Nanobody design against a Streptomyces helicase associated domain protein

This site on a Streptomyces helicase associated domain protein offers a binder little to grip. It is a helical surface rich in alanine, with a proline-bearing loop alongside and charged residues at the edges. A binder has to cover small nonpolar side chains while accommodating the charges around them.

Target sequence: MSLTHCPKTEKSHAEARKGGSPAFERGLAALAQYKARTGSVGPVSRSHIEVLPDGTQVRLGVFLSNSKSRRAKLSTDKLQQLAAVGLDWAS

Starting nanobody (VHH): QVQLQESGGGLVQPGGSLRLSCAASGSIAGMEFSGWYRQPPGKQREWVATIDRKSNTLYADSVKGRFAISRDNAKNTVYLQMNDLKPEDTAVYYCNAFRRGRFSWGQGTQVTVSS

Residues are numbered sequentially along each chain, not by an antibody scheme. All structures, and every verdict that a swap strengthens, weakens or preserves binding, are computed rather than measured.

At the start, binder F33 in CDR1 covers target A29, A32 and Q33. In CDR3, F98 lies against target L28, A32 and V85, and F103 against target A32 and A36. Framework Y37 and W47 meet target A36 and R37, respectively. CDR2 residues T50, D52, N56 and L58 gather around target P53. Each round modifies the running best, initially this design.

Round 1. Variant D52W/L58P/G101R is predicted to behave as a severely compromised binder. Binder D52 and L58 originally rest on target P53, while G101 grazes target L28, Q81, A84 and V85. The variant cannot be placed reliably, so its contacts are unknown. Two much larger side chains and a proline that could distort a strand are all plausible causes. The starting design stays.

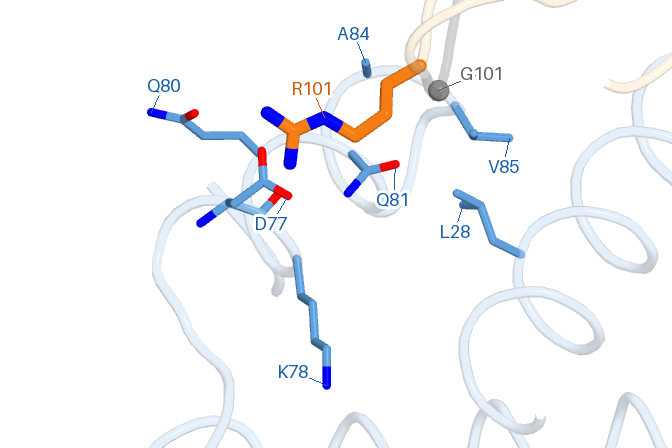
G101R overlaid on the earlier pose, with the old residue gray, the new one orange and target residues, including L28, Q81, A84 and V85, blue. Throughout, dashed lines are the polar contacts of just the one model drawn; some don't hold up in repeat predictions, and the text doesn't count them.

Round 2. As a result of G30S/F33L, predicted affinity increases. Binder L33 keeps the contact with target A29, gives up target A32 and Q33, and reaches target P53. Binder position 30 has no steady contact either way. Elsewhere, binder R100 gains a salt bridge to target D77 and contact with target Q81, and binder W105 meets target A36. The smaller leucine may let the nanobody settle differently, though neither swap is isolated. Both carry forward.

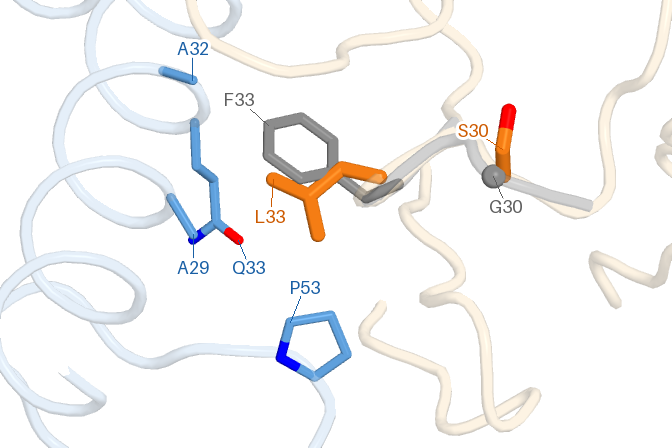
F33L and G30S with target A29, A32, Q33 and P53.

Round 3. The N56T/L58A variant is expected to bind far less tightly than the running best. In the starting model, binder N56 lies against target P53 and D54, and binder L58 against that same proline. No dependable pose emerges after the swaps. Branching one side chain and shortening the other may spoil the fit to the target loop. Neither is kept.

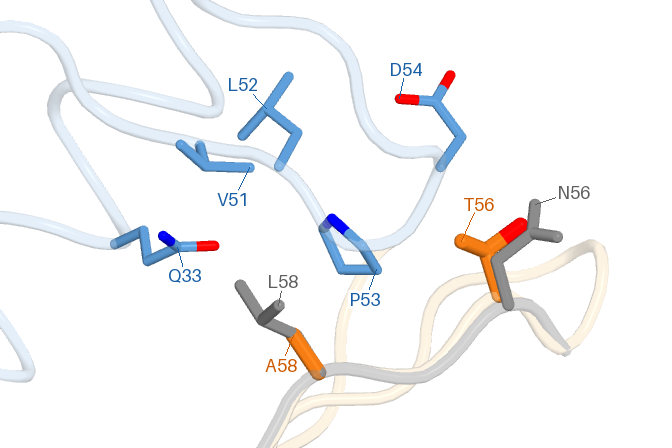
N56T/L58A overlaid on the earlier pose, near target Q33, P53 and D54.

Round 4. Variant R100G is modelled as a weaker binder. Glycine loses the salt bridge to target D77 and only brushes target Q81, and binder W105 leaves target A36. In this design the arginine appears to supply useful charge pairing and packing that nothing replaces. The swap is dropped.

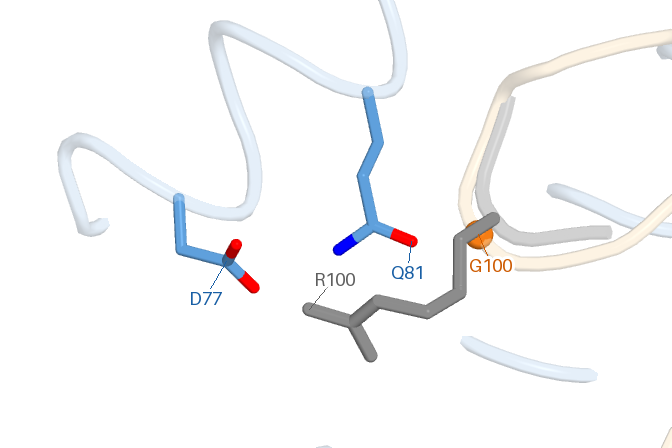
R100G with target D77 and Q81.

Round 5. As a result of A29S/E32L/R100G, computed affinity decreases. Binder E32 has no steady contact, whereas L32 lies against target E25, L28 and A29, and binder R53 gains a salt bridge to target E25. Against that, binder position 100 loses target D77 and Q81, and W105 loses target A36. Binder position 29 has no steady contact before or after. The gains apparently fall short of the costs, and the running best stands.

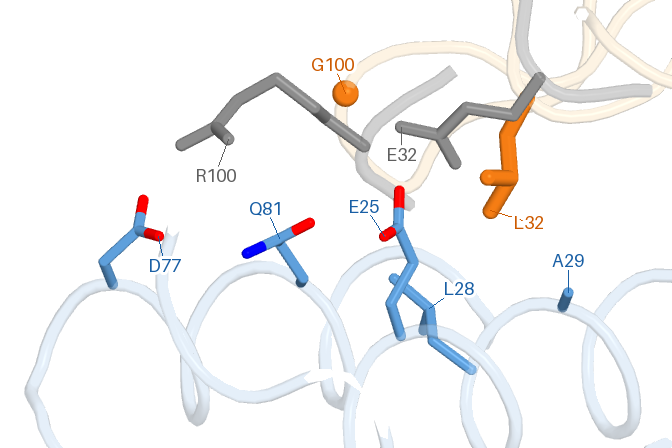
E32L and R100G with target E25, L28, A29, D77 and Q81.

Round 6. The D52S variant is predicted to bind much less tightly than the running best. Binder D52 touches target P53 and sits close to target D54, so removing its negative charge looks helpful on paper. Yet the serine variant has no reliable pose. The contacts do not explain this, although the aspartate may help shape CDR2. Binder D52 stays.

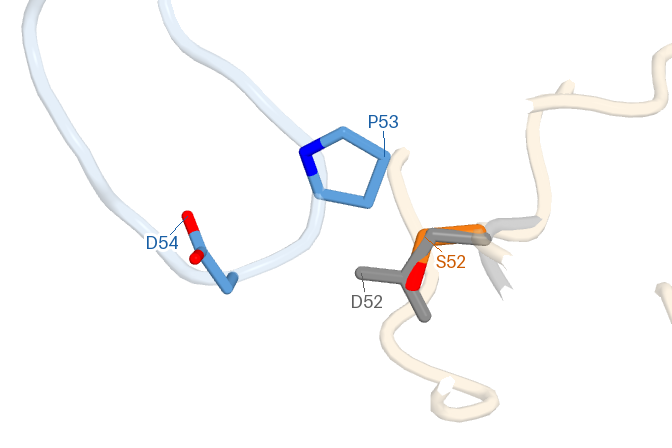
D52S overlaid on the earlier pose, beside target P53 and D54.

Round 7. Variant E32L/R100G is predicted to be roughly equivalent to the running best. Binder L32 gains target L28 and A29, and binder R53 pairs with target E25. Binder G100 only skims target Q81 and A84, and both the bridge to target D77 and the binder W105 contact disappear. Comparison with round 4 suggests that E32L offsets the loss of arginine. Comparison with round 5 suggests that A29S carries a cost in this setting. The running best is unchanged.

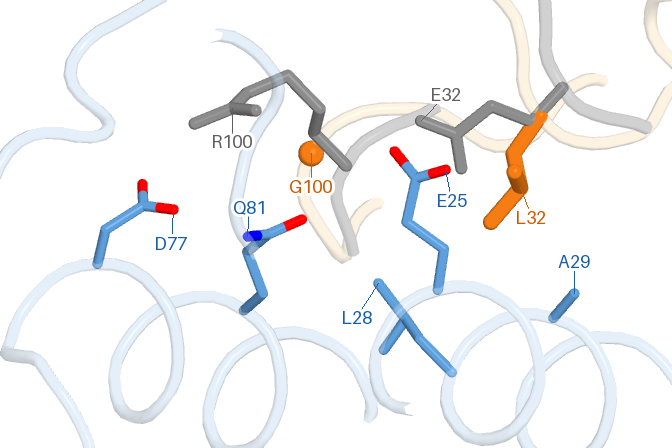
E32L/R100G with target E25, L28, A29, D77 and Q81.

Round 8. As a result of K54G, modelled affinity increases. Neither lysine nor glycine at this CDR2 position makes steady contact with the target, so the contacts offer no explanation. Glycine may allow a more favorable turn in the loop. The swap carries forward.

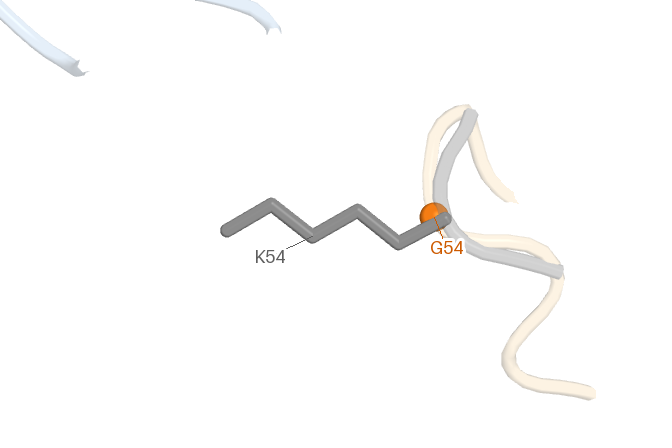
K54G with the old binder overlaid on the new pose and no target residue close enough to draw.

Round 9. The E32L/S34M variant is expected to bind more tightly than the running best. Where binder E32 only grazes target L28, leucine sits against target L28 and A29, a nonpolar patch that suits it. Binder R53 again pairs with target E25, perhaps helped by removal of a nearby negative charge, while binder L33 loses a contact with target Q33. Binder position 34 has no steady contact either way, and its contribution is not separated. Both swaps are kept.

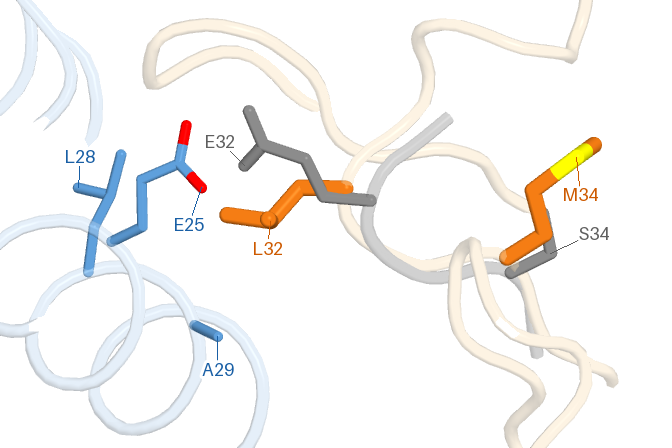
E32L/S34M with target E25, L28 and A29.

Round 10. Variant T50V/G101Y/F103V is modelled as a much poorer binder. Binder G101 has a backbone-to-backbone hydrogen bond with target V85; tyrosine instead bonds to target D77 and lies against target Q80 and Q81. Binder F103 covers target A32, K35 and A36, whereas valine scarcely reaches target A84. Binder V50 has only a light hold on target P53, and binder L32 loses target A29, though L33 regains target Q33. The interface appears to shift, with no single swap identifiable as the cause. All are dropped.

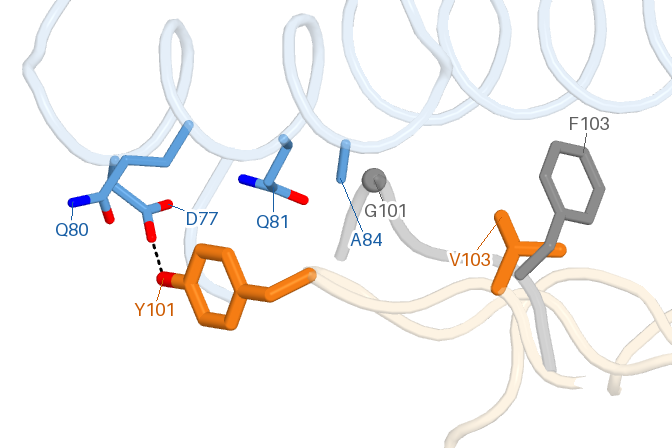
G101Y and F103V with the old binder overlaid on the new pose, near target D77, Q80, Q81 and A84.

Round 11. As a result of L32V, predicted affinity decreases. Leucine covers target L28 and A29, but valine only brushes the alanine. Renewed contact between binder L33 and target Q33 does not compensate. Both side chains are hydrophobic, so the likely difference is reach: valine is shorter and branches nearer the backbone. Leucine stays.

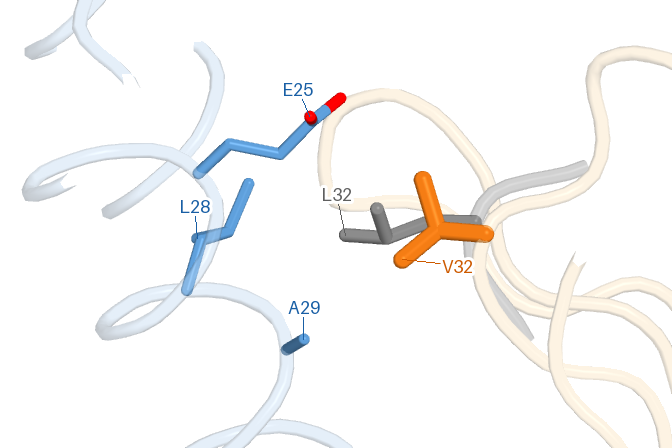
L32V with target E25, L28 and A29.

Round 12. The R53W/R100Y variant is expected to bind far less tightly than the running best. Binder position 53 trades its salt bridge with target E25 for contact with target R17. Binder Y100 keeps neither the bridge to target D77 nor the contact with target Q81. Binder L32 also loses target L28, while L33 gains target Q33. Losing both charge pairs at once probably contributes, and neither swap is kept.

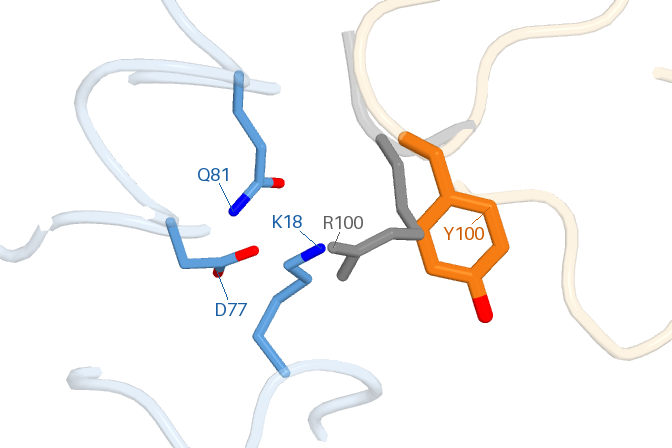
R100Y with target K18, D77 and Q81.

Round 13. Variant A29S/R100G/F103D is predicted to behave as an improved binder. Binder G100 gives up the bridge to target D77 and only skims target L28 and Q81. Binder D103 loses the phenylalanine's contacts with target A32, K35 and A36, and binder position 29 still has no steady partner. Binder W47 gains target A36 and L58 gains target Q33, while binder L33, T50 and L58 ease away from target P53. This suggests a reseated nanobody, but with so much lost, the contacts do not readily explain the gain. All three swaps carry forward as a set.

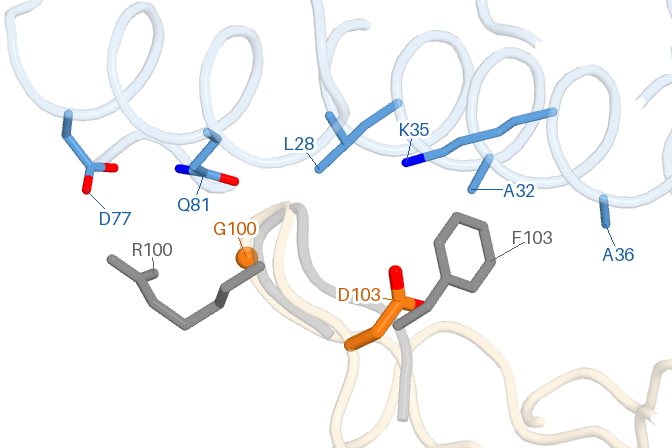
R100G and F103D with target A32, K35, A36, D77 and Q81.

Round 14. As a result of D52Y/F98L, computed affinity falls sharply. Beforehand, binder F98 spans target L28, A32 and V85, and binder D52 lies near target D54; afterwards there is no trustworthy pose. Leucine may cover the nonpolar patch less well, but round 6 suggests that replacing the aspartate could be enough on its own. Both swaps are dropped.

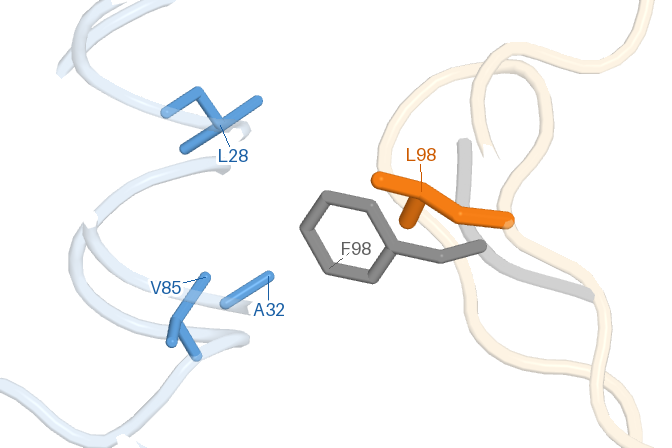
F98L overlaid on the earlier pose, against target L28, A32 and V85.

Round 15. The D52E/R53S variant is predicted to bind much less tightly than the running best. Glutamate keeps the negative charge that lay near target D54 but lengthens the side chain, and serine cannot form the arginine's salt bridge to target E25. The variant has no reliable placement, and either swap could be responsible. Neither carries forward.

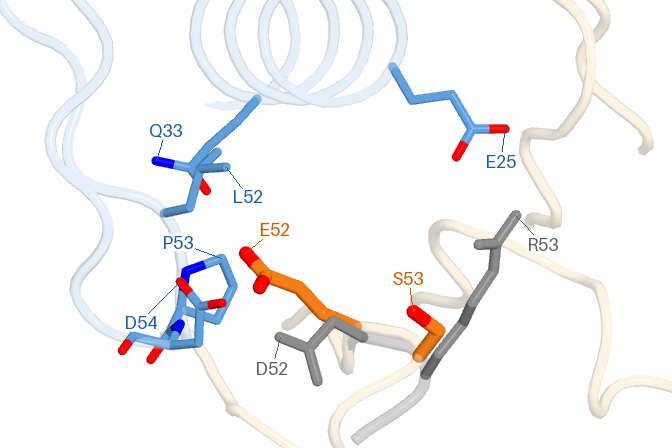
D52E/R53S overlaid on the earlier pose, near target E25, P53 and D54.

Round 16. Variant R53S is modelled as a severely weakened binder. The salt bridge to target E25 disappears, and serine finds no steady contact in its place. This single swap isolates the position and suggests that the running best depends on a long, positively charged side chain reaching that glutamate. Binder R53 stays.

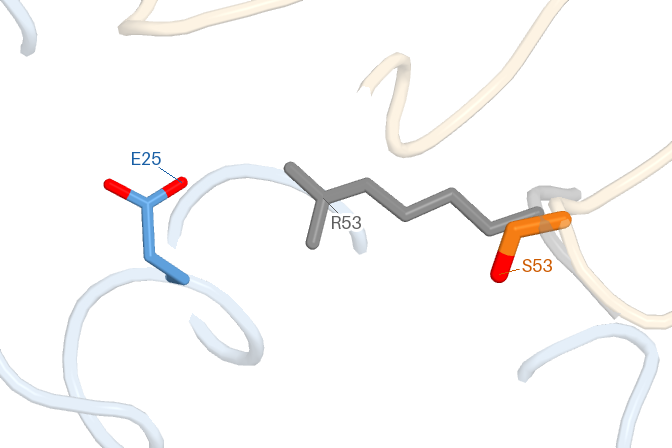
R53S with target E25.

Round 17. As a result of L33I/D52F, predicted affinity drops steeply. Binder L33 rests on target A29 and binder D52 sits near target D54, but the variant's contacts cannot be assigned with confidence. Isoleucine's branching may fit the helix poorly, although losing the aspartate is again a plausible cause by itself. The running best stands.

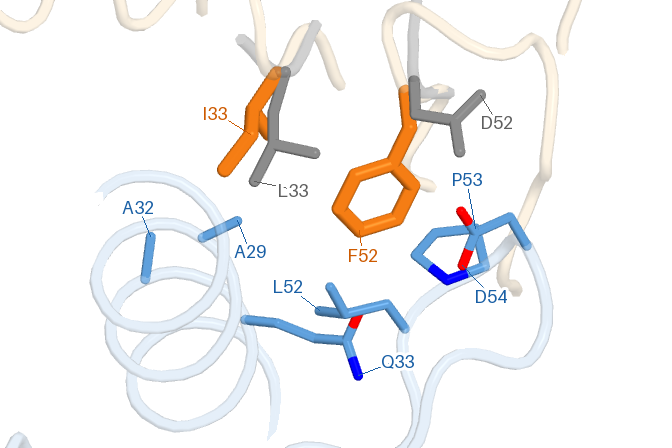
L33I/D52F overlaid on the earlier pose, near target A29, Q33, P53 and D54.

Round 18. The L58F/G100Y variant is expected to bind far less tightly than the running best. Binder L58 lies against target Q33, and binder G100 lightly touches target L28 and Q81. With aromatic rings at both positions, no dependable pose is found. Crowding is a reasonable guess, but it cannot be pinned on either site. Neither swap is kept.

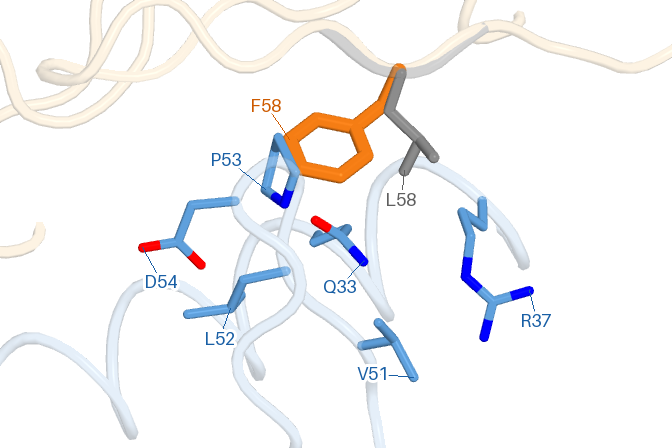
L58F overlaid on the earlier pose, near target Q33, R37 and P53.

Round 19. Variant L33F/T50V/T57Q is predicted to behave as a much poorer binder. Binder L33 contacts target A29, while binder T50 and T57 just reach target P53; the variant cannot be placed reliably. A penalty for restoring phenylalanine would agree with round 2, but T50V also features in the loss in round 10, and T57Q is never tested alone. All three are dropped.

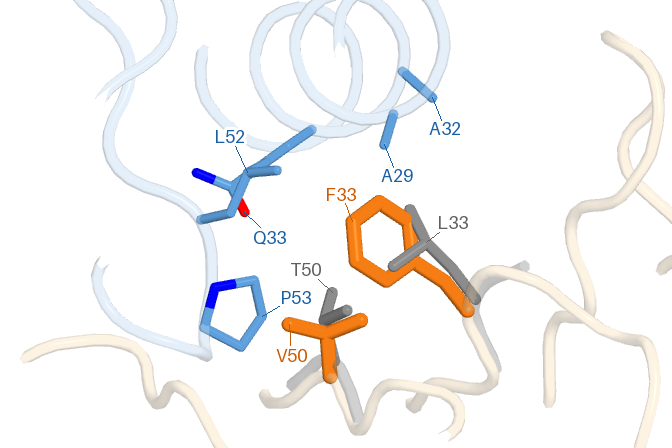
L33F and T50V with target A29, A32, Q33 and P53.

The best design overall comes from round 13 and is predicted to bind far better than the start, with a confidently modelled interface. It carries A29S/G30S/E32L/F33L/S34M/K54G/R100G/F103D.

Final sequence: QVQLQESGGGLVQPGGSLRLSCAASGSISSMLLMGWYRQPPGKQREWVATIDRGSNTLYADSVKGRFAISRDNAKNTVYLQMNDLKPEDTAVYYCNAFRGGRDSWGQGTQVTVSS

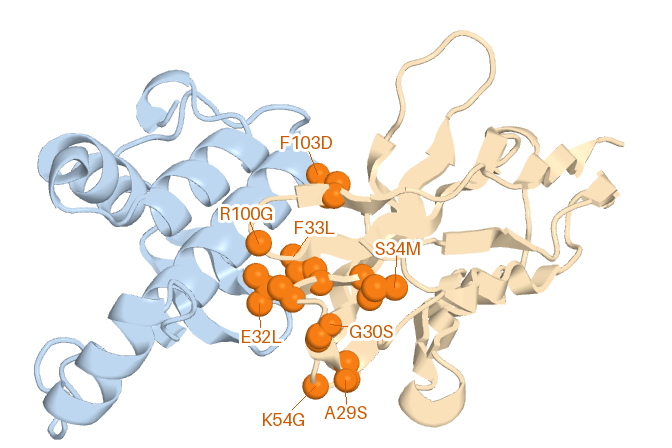
The whole final complex, with the target pale blue, the binder pale orange and side chains that differ from the start as orange spheres.

The predictions favor nonpolar cover for the target's helices, with a charge pair at the edge. Binder L32 and L33 sit on target A29, and position 32 does better with leucine than with valine. Binder F98 spans target L28, A32 and V85, while framework Y37 and W47 together cover target A36 and R37, although these aromatics are never tested singly. Binder R53, paired with target E25, is the best-supported polar contact.

Around that core, the favored design keeps binder N56 against target P53 and D54, and binder L58 on target Q33. It has aspartate at binder position 52 and glycine at 54, possibly for loop shape. In CDR3, G101 bonds to the backbone of target V85 and R102 rests on target A84. The salt bridge from binder R100 to target D77 and the ring of binder F103 are dispensable in the final combination.

The predictions argue against removing binder R53, shortening L32 or replacing D52, despite the like charge beside it. They also disfavor every variant that replaces binder L58, puts tyrosine at 100 or enlarges G101, though that evidence comes only from combined swaps.